The target is formylmethanofuran dehydrogenase subunit E domain-containing protein: MEILDKDEWKKCVEFHGHVCPGLAIGYRACEALREKLGRGFSKDEELVCVTENDACGVDAVQVLTGCTFGKGNLIYRGTGKMAFSFFRRDTGESIRIVFSPKENIQDKQKKLEFILTAPLEDIFLFKKPSFSIPEKARIFKTVICEVCKEGAPEHKIRLMDGKRVCLDCFVEVNFPYTKLNNL
The starting binder, a 71-residue minibinder: SNERPYKYILDALRSKDPDLAEELADIMEQYFGLNVYDYVDEVIYGDSSEEAIEKNAKAMIKKYEEWVKKQ

Here is the predicted structure of the unmutated complex.
Amino acid sequence: MEILDKDEWKKCVEFHGHVCPGLAIGYRACEALREKLGRGFSKDEELVCVTENDACGVDAVQVLTGCTFGKGNLIYRGTGKMAFSFFRRDTGESIRIVFSPKENIQDKQKKLEFILTAPLEDIFLFKKPSFSIPEKARIFKTVICEVCKEGAPEHKIRLMDGKRVCLDCFVEVNFPYTKLNNL
Amino acid sequence: SNERPYKYILDALRSKDPDLAEELADIMEQYFGLNVYDYVDEVIYGDSSEEAIEKNAKAMIKKYEEWVKKQ
Repeated sequence: MEILDKDEWKKCVEFHGHVCPGLAIGYRACEALREKLGRGFSKDEELVCVTENDACGVDAVQVLTGCTFGKGNLIYRGTGKMAFSFFRRDTGESIRIVFSPKENIQDKQKKLEFILTAPLEDIFLFKKPSFSIPEKARIFKTVICEVCKEGAPEHKIRLMDGKRVCLDCFVEVNFPYTKLNNL
Repeated sequence: SNERPYKYILDALRSKDPDLAEELADIMEQYFGLNVYDYVDEVIYGDSSEEAIEKNAKAMIKKYEEWVKKQ
């Protein structure tokens, strides 16, 4: 078992702005990543994280692994679960790390201490991701939506009745509310 | 009015394209707060038969219809 040093925890807290159990979950997930897959940081897209939540632990993942939204190697899959999946493009290895603590601790400080110090098997389930990640991103041109006139990258443009439209306009047509209540 | 969403859901699942199906689930979560990832995953990574596609598409459209009624 490899334990992250106190400097890495401090980096997470500095970046996030405060201490919380959610941040500790992300911190320990990065420790689990290193134990299970070895490499814990990506300068490029070699390591990809899929986060199933947008909670505090995401900040620890970004700081400690280099998987960030801006680099395109942090992907949001919004099931709401406290789960992080890591994919190594170079080896094809992957793991889904699911927060599943064996103890239900109500006190916030005791919960934080438990998360930070418990064996990884006492706070996580380790699974194989059921999903895949997209191939490495292409450079995408900006296309102007023919309805709202806003620009969107070409992979987020849909063809609708012979027009190129953004996802907002596409969704409005294809998932409409009934308008009868407002007439 | 629900014929377009159901057709789009069916088309996305029938494509068997993981990227298109993931986008469908992302749209439903992002715009409506609906978690439909299990239905998409069953088709794309599990049983992709036409029966499974129709079953999961019906479950997804039902969630959308229930959301619409609350608006």
Every structure and every verdict below is a model's prediction; none of it has been measured in a laboratory.

## Step 1: position 35

What happens with the substitution N to D at position 35? In the starting binder, which serves as the first template, N35 sits in a loop. Its side chain hydrogen-bonds to the backbone of the target's T79 and rests against that residue.

The variant is less likely to bind, by the model, so the template stays as it is. D35 gets no reliable placement, which leaves no new contacts to read. The two side chains are close in size, so the likely problem is the negative charge that aspartate brings to a spot where a neutral amide was bonding well.

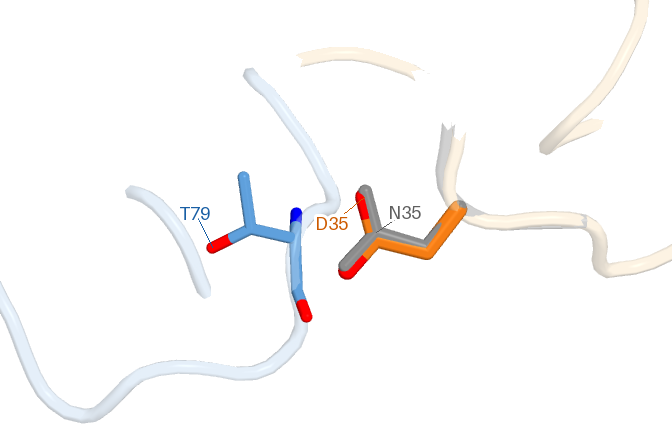
N to D at position 35, with the old side chain in gray, the new one in orange and the target's T79 in blue; the variant is laid onto the template's pose. In every panel, a dashed line is a polar contact in that particular model; the discussion ignores those that don't recur across predictions.

## Step 2: position 64

Can a flexible, greasy side chain stand in for an aromatic one? The substitution is Y to M at position 64, in the binder's helix 4. Y64 lies against the target's F175 and hydrogen-bonds to the backbone of F175 and P176.

By the model, this version is less likely to bind, and the template is unchanged. The prediction does not settle on a position for M64. Methionine has neither a ring nor a hydroxyl, so it probably cannot replace what tyrosine does here, though this step alone cannot say which feature matters more.

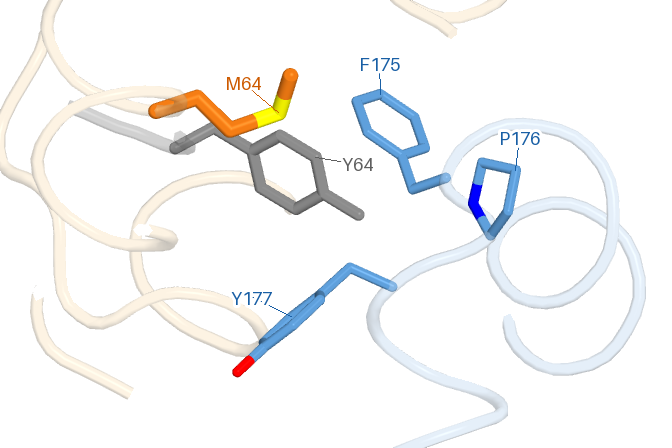
Y to M at position 64, beside the target's F175, P176 and Y177.

## Step 3: positions 5 and 22

What do two substitutions in neighboring helices do together: P to A at position 5 and E to Q at position 22? P5, in helix 1, touches the target's N174, F175 and P176. E22, in helix 2, forms a salt bridge with the target's R77.

The pair is more likely to bind, by the model, and becomes the new template. A5 still touches F175, and its backbone now hydrogen-bonds with the backbone of N174. Q22 has only a faint contact with Y76 and R77, so a salt bridge has gone without sinking the design. Losing proline's rigid ring may be what frees the backbone to bond, but the two substitutions were never separated.

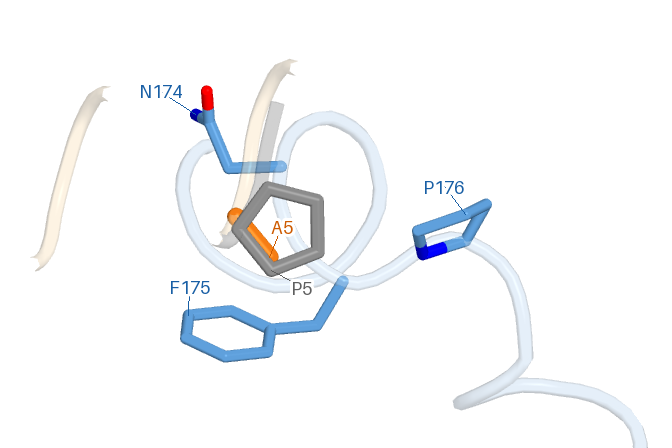
P to A at position 5, near the target's N174, F175 and P176.

## Step 4: positions 31 and 68

How does the interface take Y to H at position 31 together with V to T at position 68? Y31, in helix 2, hydrogen-bonds to the target's D168 and lies against V171. V68, in helix 4, rests on the target's Y177.

The double variant is less likely to bind, by the model, and the template stands. Neither new side chain is placed with confidence. Both substitutions swap a side chain for a smaller or more polar one, which may weaken the contacts with V171 and Y177; the share of each is unknown.

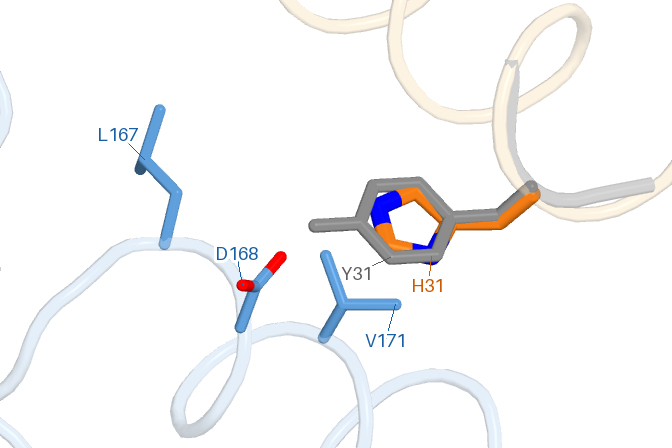
Y to H at position 31, with the target's L167, D168 and V171.

## Step 5: position 5 again

Does a small polar side chain suit position 5? The substitution is A to T. In the template, A5 touches the target's F175, and its backbone bonds with that of N174.

This single substitution makes the design more likely to bind, by the model, and it is carried forward. T5 keeps the contact with F175, and now its side chain makes the hydrogen bond to the backbone of N174. Nearby, the binder's I27 gains contact with F175 and F32 with V171. Threonine probably helps by offering a hydroxyl and a little more bulk than alanine.

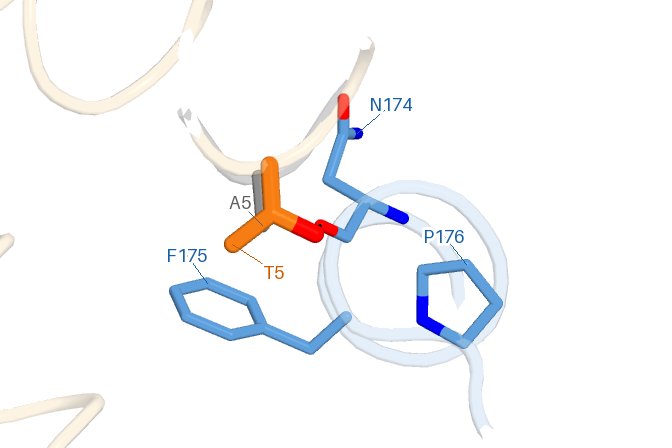
A to T at position 5, near the target's N174, F175 and P176.

## Step 6: positions 22 and 37

What if one tyrosine is added and another loses its hydroxyl? The substitutions are Q to Y at position 22 and Y to F at position 37. Q22 now hydrogen-bonds to the target's R77. Y37, in helix 3, lies along R77, G78 and T79 and hydrogen-bonds to the backbone of G78.

By the model, this pair is much less likely to bind, so the template remains. Neither residue has a trustworthy placement. Phenylalanine cannot make tyrosine's hydrogen bond, and a bulky ring at position 22 may crowd its surroundings, but the blame cannot be divided between them.

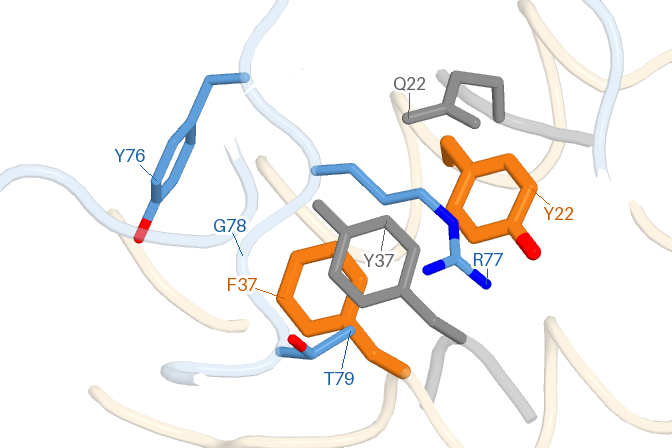
Q to Y at position 22 and Y to F at position 37, with the target's Y76, R77, G78 and T79.

## Step 7: position 64 again

How much does the hydroxyl at position 64 matter? Y to F removes it and keeps the ring. In the current template, Y64 rests on the target's F175, and its earlier hydrogen bonds no longer appear.

The variant is about as likely to bind, by the model, and the template is kept. F64 holds the same contact with F175, while the binder's F32 picks up one with Y177. Set beside the methionine result, this suggests that the aromatic ring is the part that counts.

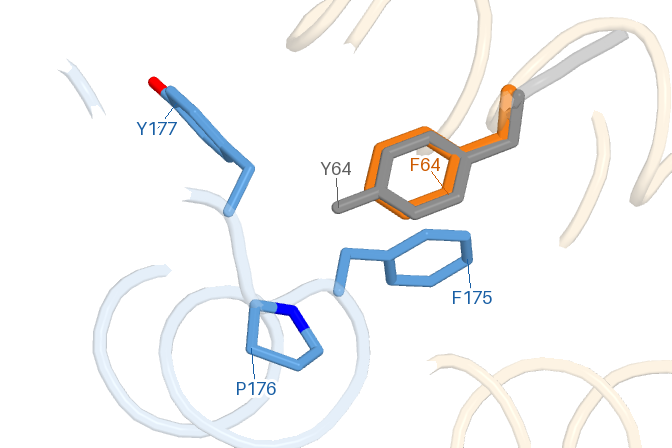
Y to F at position 64, beside the target's F175, P176 and Y177.

## Step 8: position 29

Would a greasy side chain do better than a charged one at position 29? The substitution is E to M in helix 2, where E29 lies against the target's G78.

It leaves the design less likely to bind, by the model, and is not kept. M29 touches G78 just as E29 did, so the contacts do not explain the drop. The plain difference is the lost negative charge, which may matter near a target surface that includes R77.

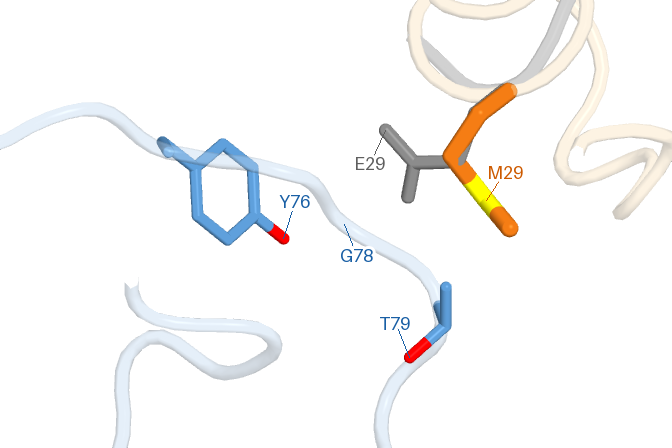
E to M at position 29, near the target's Y76, G78 and T79.

## Step 9: positions 5 and 58

Can position 5 go back to alanine if a charge is reversed elsewhere? The substitutions are T to A at position 5 and K to E at position 58. T5 hydrogen-bonds to the backbone of the target's N174 and touches F175. K58, in helix 4, has no steady contact with the target.

The design becomes less likely to bind, by the model, and the template holds. A5 returns to its backbone bond with N174 and still touches F175, but I27 loses its contact with F175. E58 touches nothing steadily. The loss of threonine's side-chain bond fits the result, though K58E may contribute too.

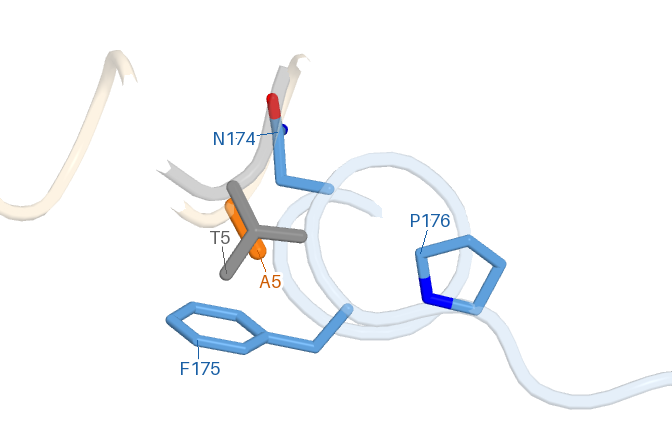
T to A at position 5, near the target's N174, F175 and P176.

## Step 10: position 1

Does the very first residue matter? The substitution is S to V at position 1, in the loose start of the chain, where S1 only grazes the target's P176.

By the model, the variant is less likely to bind, and the template does not change. V1 has no steady contact, while its neighbor N2 moves against P176. These small shifts do not account for the result, and it is safer to leave it unexplained.

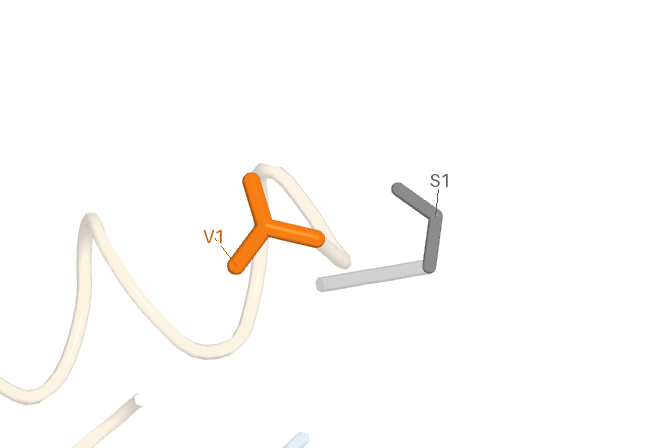
S to V at position 1, with the old binder laid onto the new pose; no target residue lies close enough to be drawn.

## Step 11: positions 23 and 64

What follows from reversing a charge at position 23, with Y to F at position 64 alongside? The first substitution is E to K in helix 2. E23 forms a salt bridge with the target's R158 and touches L167; Y64 rests on F175.

This version is much less likely to bind, by the model, and is dropped. Neither new residue is placed reliably. Y to F alone made little difference on this same template, so E to K is the likelier cause: lysine would set a positive charge against the positive R158.

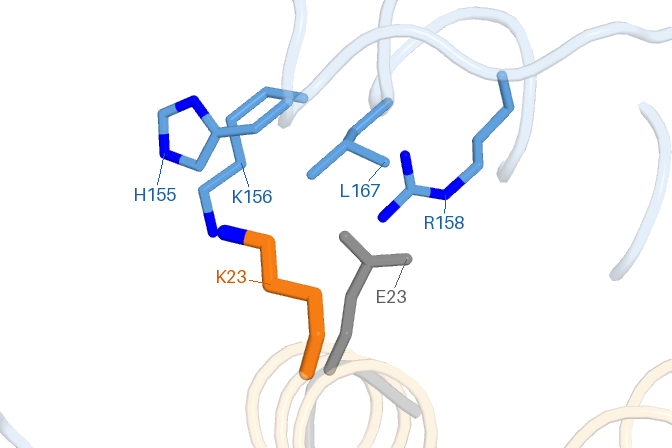
E to K at position 23, laid onto the template's pose, with the target's H155, K156, R158 and L167.

## Step 12: positions 23 and 32

What if the side chain at position 23 is removed altogether? The substitutions are E to G at position 23 and F to M at position 32, both in helix 2. E23 has the salt bridge with R158 and the contact with L167; F32 lies against the target's V171 and F175.

The pair is more likely to bind, by the model, and becomes the template. G23 merely brushes R158, and M32 keeps F175 but not V171. Elsewhere in the binder, D19 forms a salt bridge with the target's R138, L24 reaches F175, and I27 trades V171 and F175 for L167. These new contacts may repay the lost ones, but which substitution brings them is unclear.

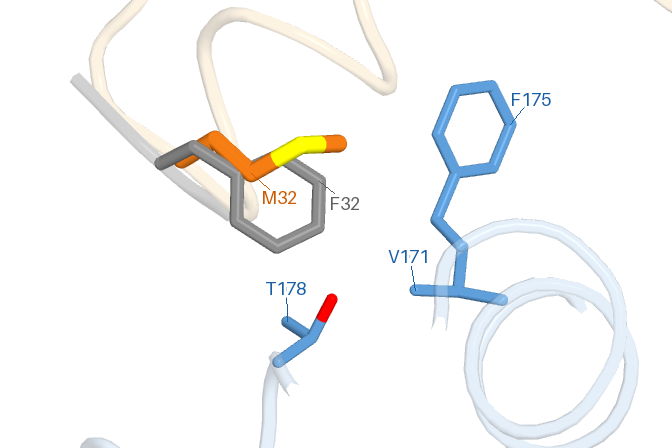
F to M at position 32, with the target's V171, F175 and T178.

## Step 13: positions 4 and 29

Can two charged residues give way to greasy ones? The substitutions are R to F at position 4 and E to I at position 29. R4, in helix 1, forms a salt bridge with the target's D161, hydrogen-bonds to N174 and also touches V173. E29 lies against G78.

By the model, the result is much less likely to bind, and the template stays. F4 keeps only N174. I29 touches G78 and T79, the binder's D26 gains a salt bridge with K156, and Y37 loses G78. Phenylalanine cannot pair with the negative D161, a probable part of the cost, with position 29 perhaps adding to it.

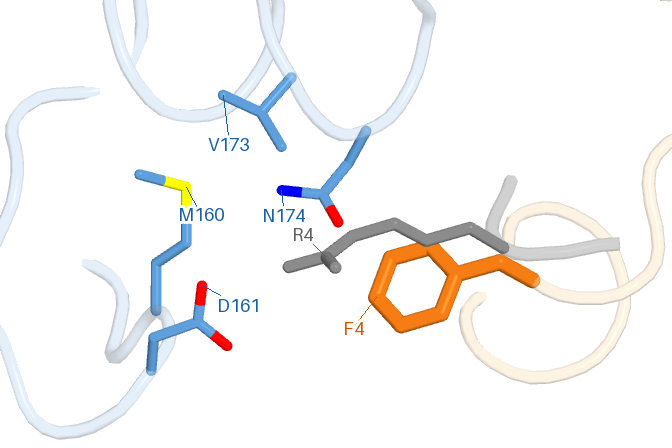
R to F at position 4, with the target's M160, D161, V173 and N174.

## Step 14: position 2

Does a large aromatic residue find a partner from position 2? The substitution is N to Y, in the loop before helix 1, where N2 has no steady contact with the target.

The variant is about as likely to bind, by the model, so the template is retained. Y2 just grazes the target's Y177. So slight a contact fits so small an effect.

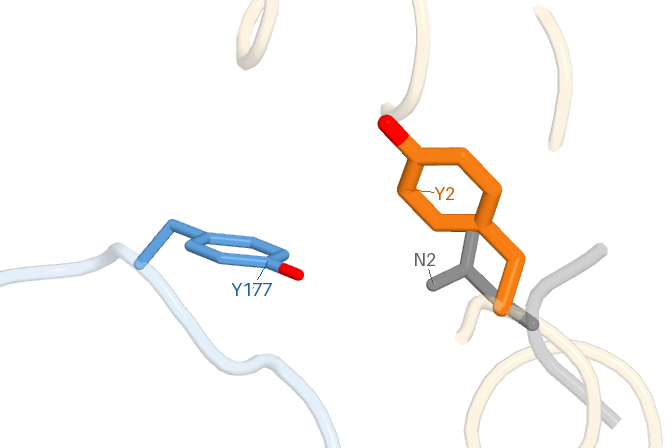
N to Y at position 2, near the target's Y177.

## Step 15: positions 5 and 29

How do T to A at position 5 and E to L at position 29 fare together? T5 bonds through its side chain to the backbone of N174 and touches F175; E29 lies against G78.

The double variant is less likely to bind, by the model, and is set aside. A5 falls back on its backbone bond with N174, and L29 still touches G78. The binder's Y8 and M28 both lose F175, though Y8 gains N174. Thinner cover over F175 is a reasonable suspect, without showing which substitution causes it.

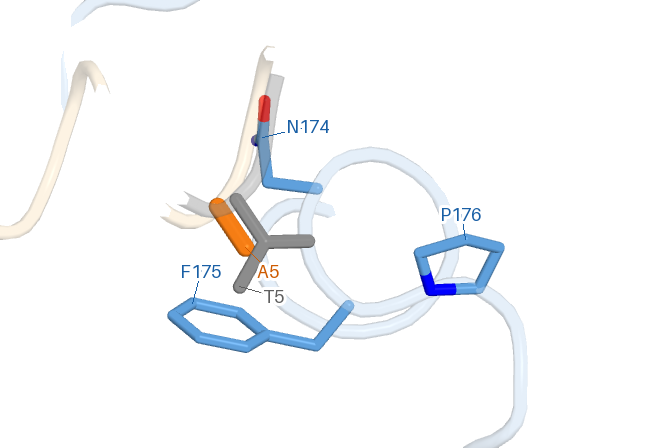
T to A at position 5, near the target's N174, F175 and P176.

## Step 16: positions 2, 11, 12 and 68

What do four substitutions do at once: N to Y at position 2, D to E at 11, A to V at 12 and V to A at 68? Only V68 has a steady contact with the target, against Y177.

The set is more likely to bind, by the model, and becomes the template. A68 still touches Y177, Y2 grazes it, and I27 regains F175, while D19 loses its salt bridge with R138. E11 and V12 make no steady contact. N to Y alone changed little on this same template, so the gain probably needs one or more of the others, but the contacts do not show which.

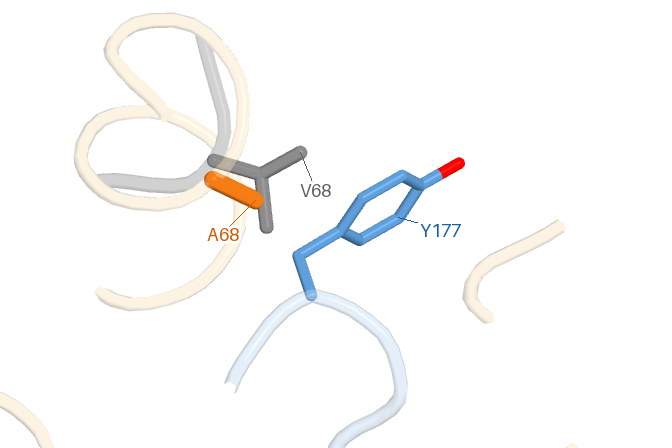
V to A at position 68, beside the target's Y177.

## Step 17: positions 2, 8, 27 and 68

And another four: Y to F at positions 2 and 8, I to V at 27 and A to L at 68? Y2 grazes Y177, Y8 lies against F170 and F175, I27 touches L167 and F175, and A68 rests on Y177.

This set is much less likely to bind, by the model, and the template stands. None of the four new residues has a dependable placement. Small changes of size and polarity at several contact points may add up, but no single one can be blamed.

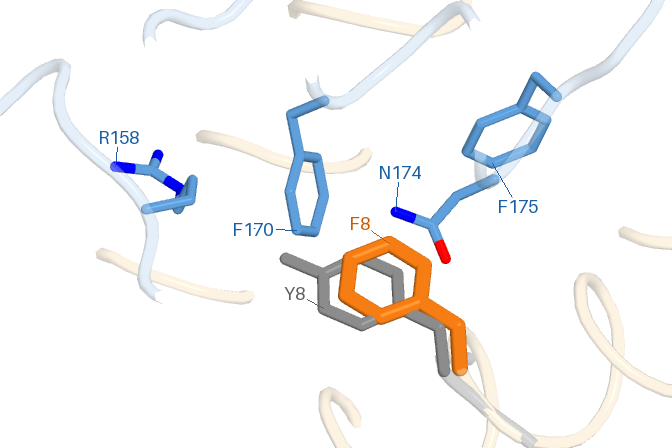
Y to F at position 8, with the target's R158, F170, N174 and F175.

The best design overall is therefore the one from step 16, much more likely to bind than the starting binder, by the model: SYERTYKYILEVLRSKDPDLAQGLADIMEQYMGLNVYDYVDEVIYGDSSEEAIEKNAKAMIKKYEEWAKKQ

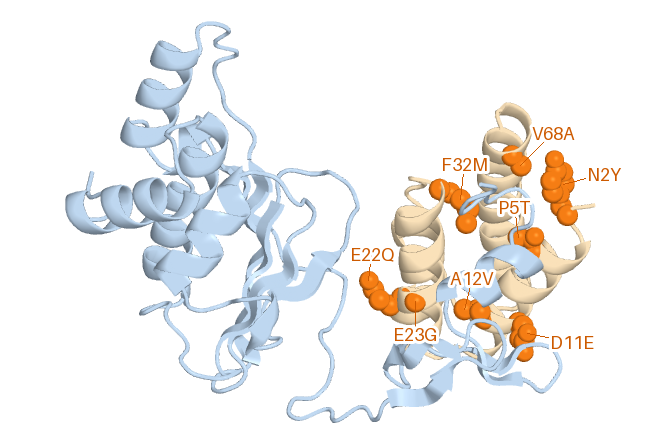
The whole final complex, with the target in pale blue, the binder in pale orange and the side chains that differ from the starting binder as orange spheres.

## What this target wants from a binder

The predictions favor a binder that covers the target's F175 and its neighbors with greasy and aromatic side chains, framed by well-matched polar contacts. At position 64, keep an aromatic ring: phenylalanine does about as well as tyrosine, and methionine does worse. Position 5 favors threonine, which beats alanine when tested alone; both returns to alanine also fare worse, though in company.

Position 35 wants a neutral asparagine facing T79, not aspartate. Position 29 favors glutamate, since methionine alone, and isoleucine and leucine in company, all do worse despite keeping contact with G78. At position 23, avoid a positive charge near R158; glycine is acceptable, at least alongside methionine at 32.

Other advice is more tentative, because the substitutions came in groups. Arginine at position 4, facing D161, and tyrosines at 31 and 37 look worth keeping. So do tyrosine at 8 and isoleucine at 27. Position 68 accepts a small alanine against Y177, while threonine and leucine appear only in sets that lose. Position 22 does not need its salt bridge with R77, as glutamine serves in every later template. D41, Y45 and W67 also touch the target in the final model, but they were never varied, so their importance remains untested.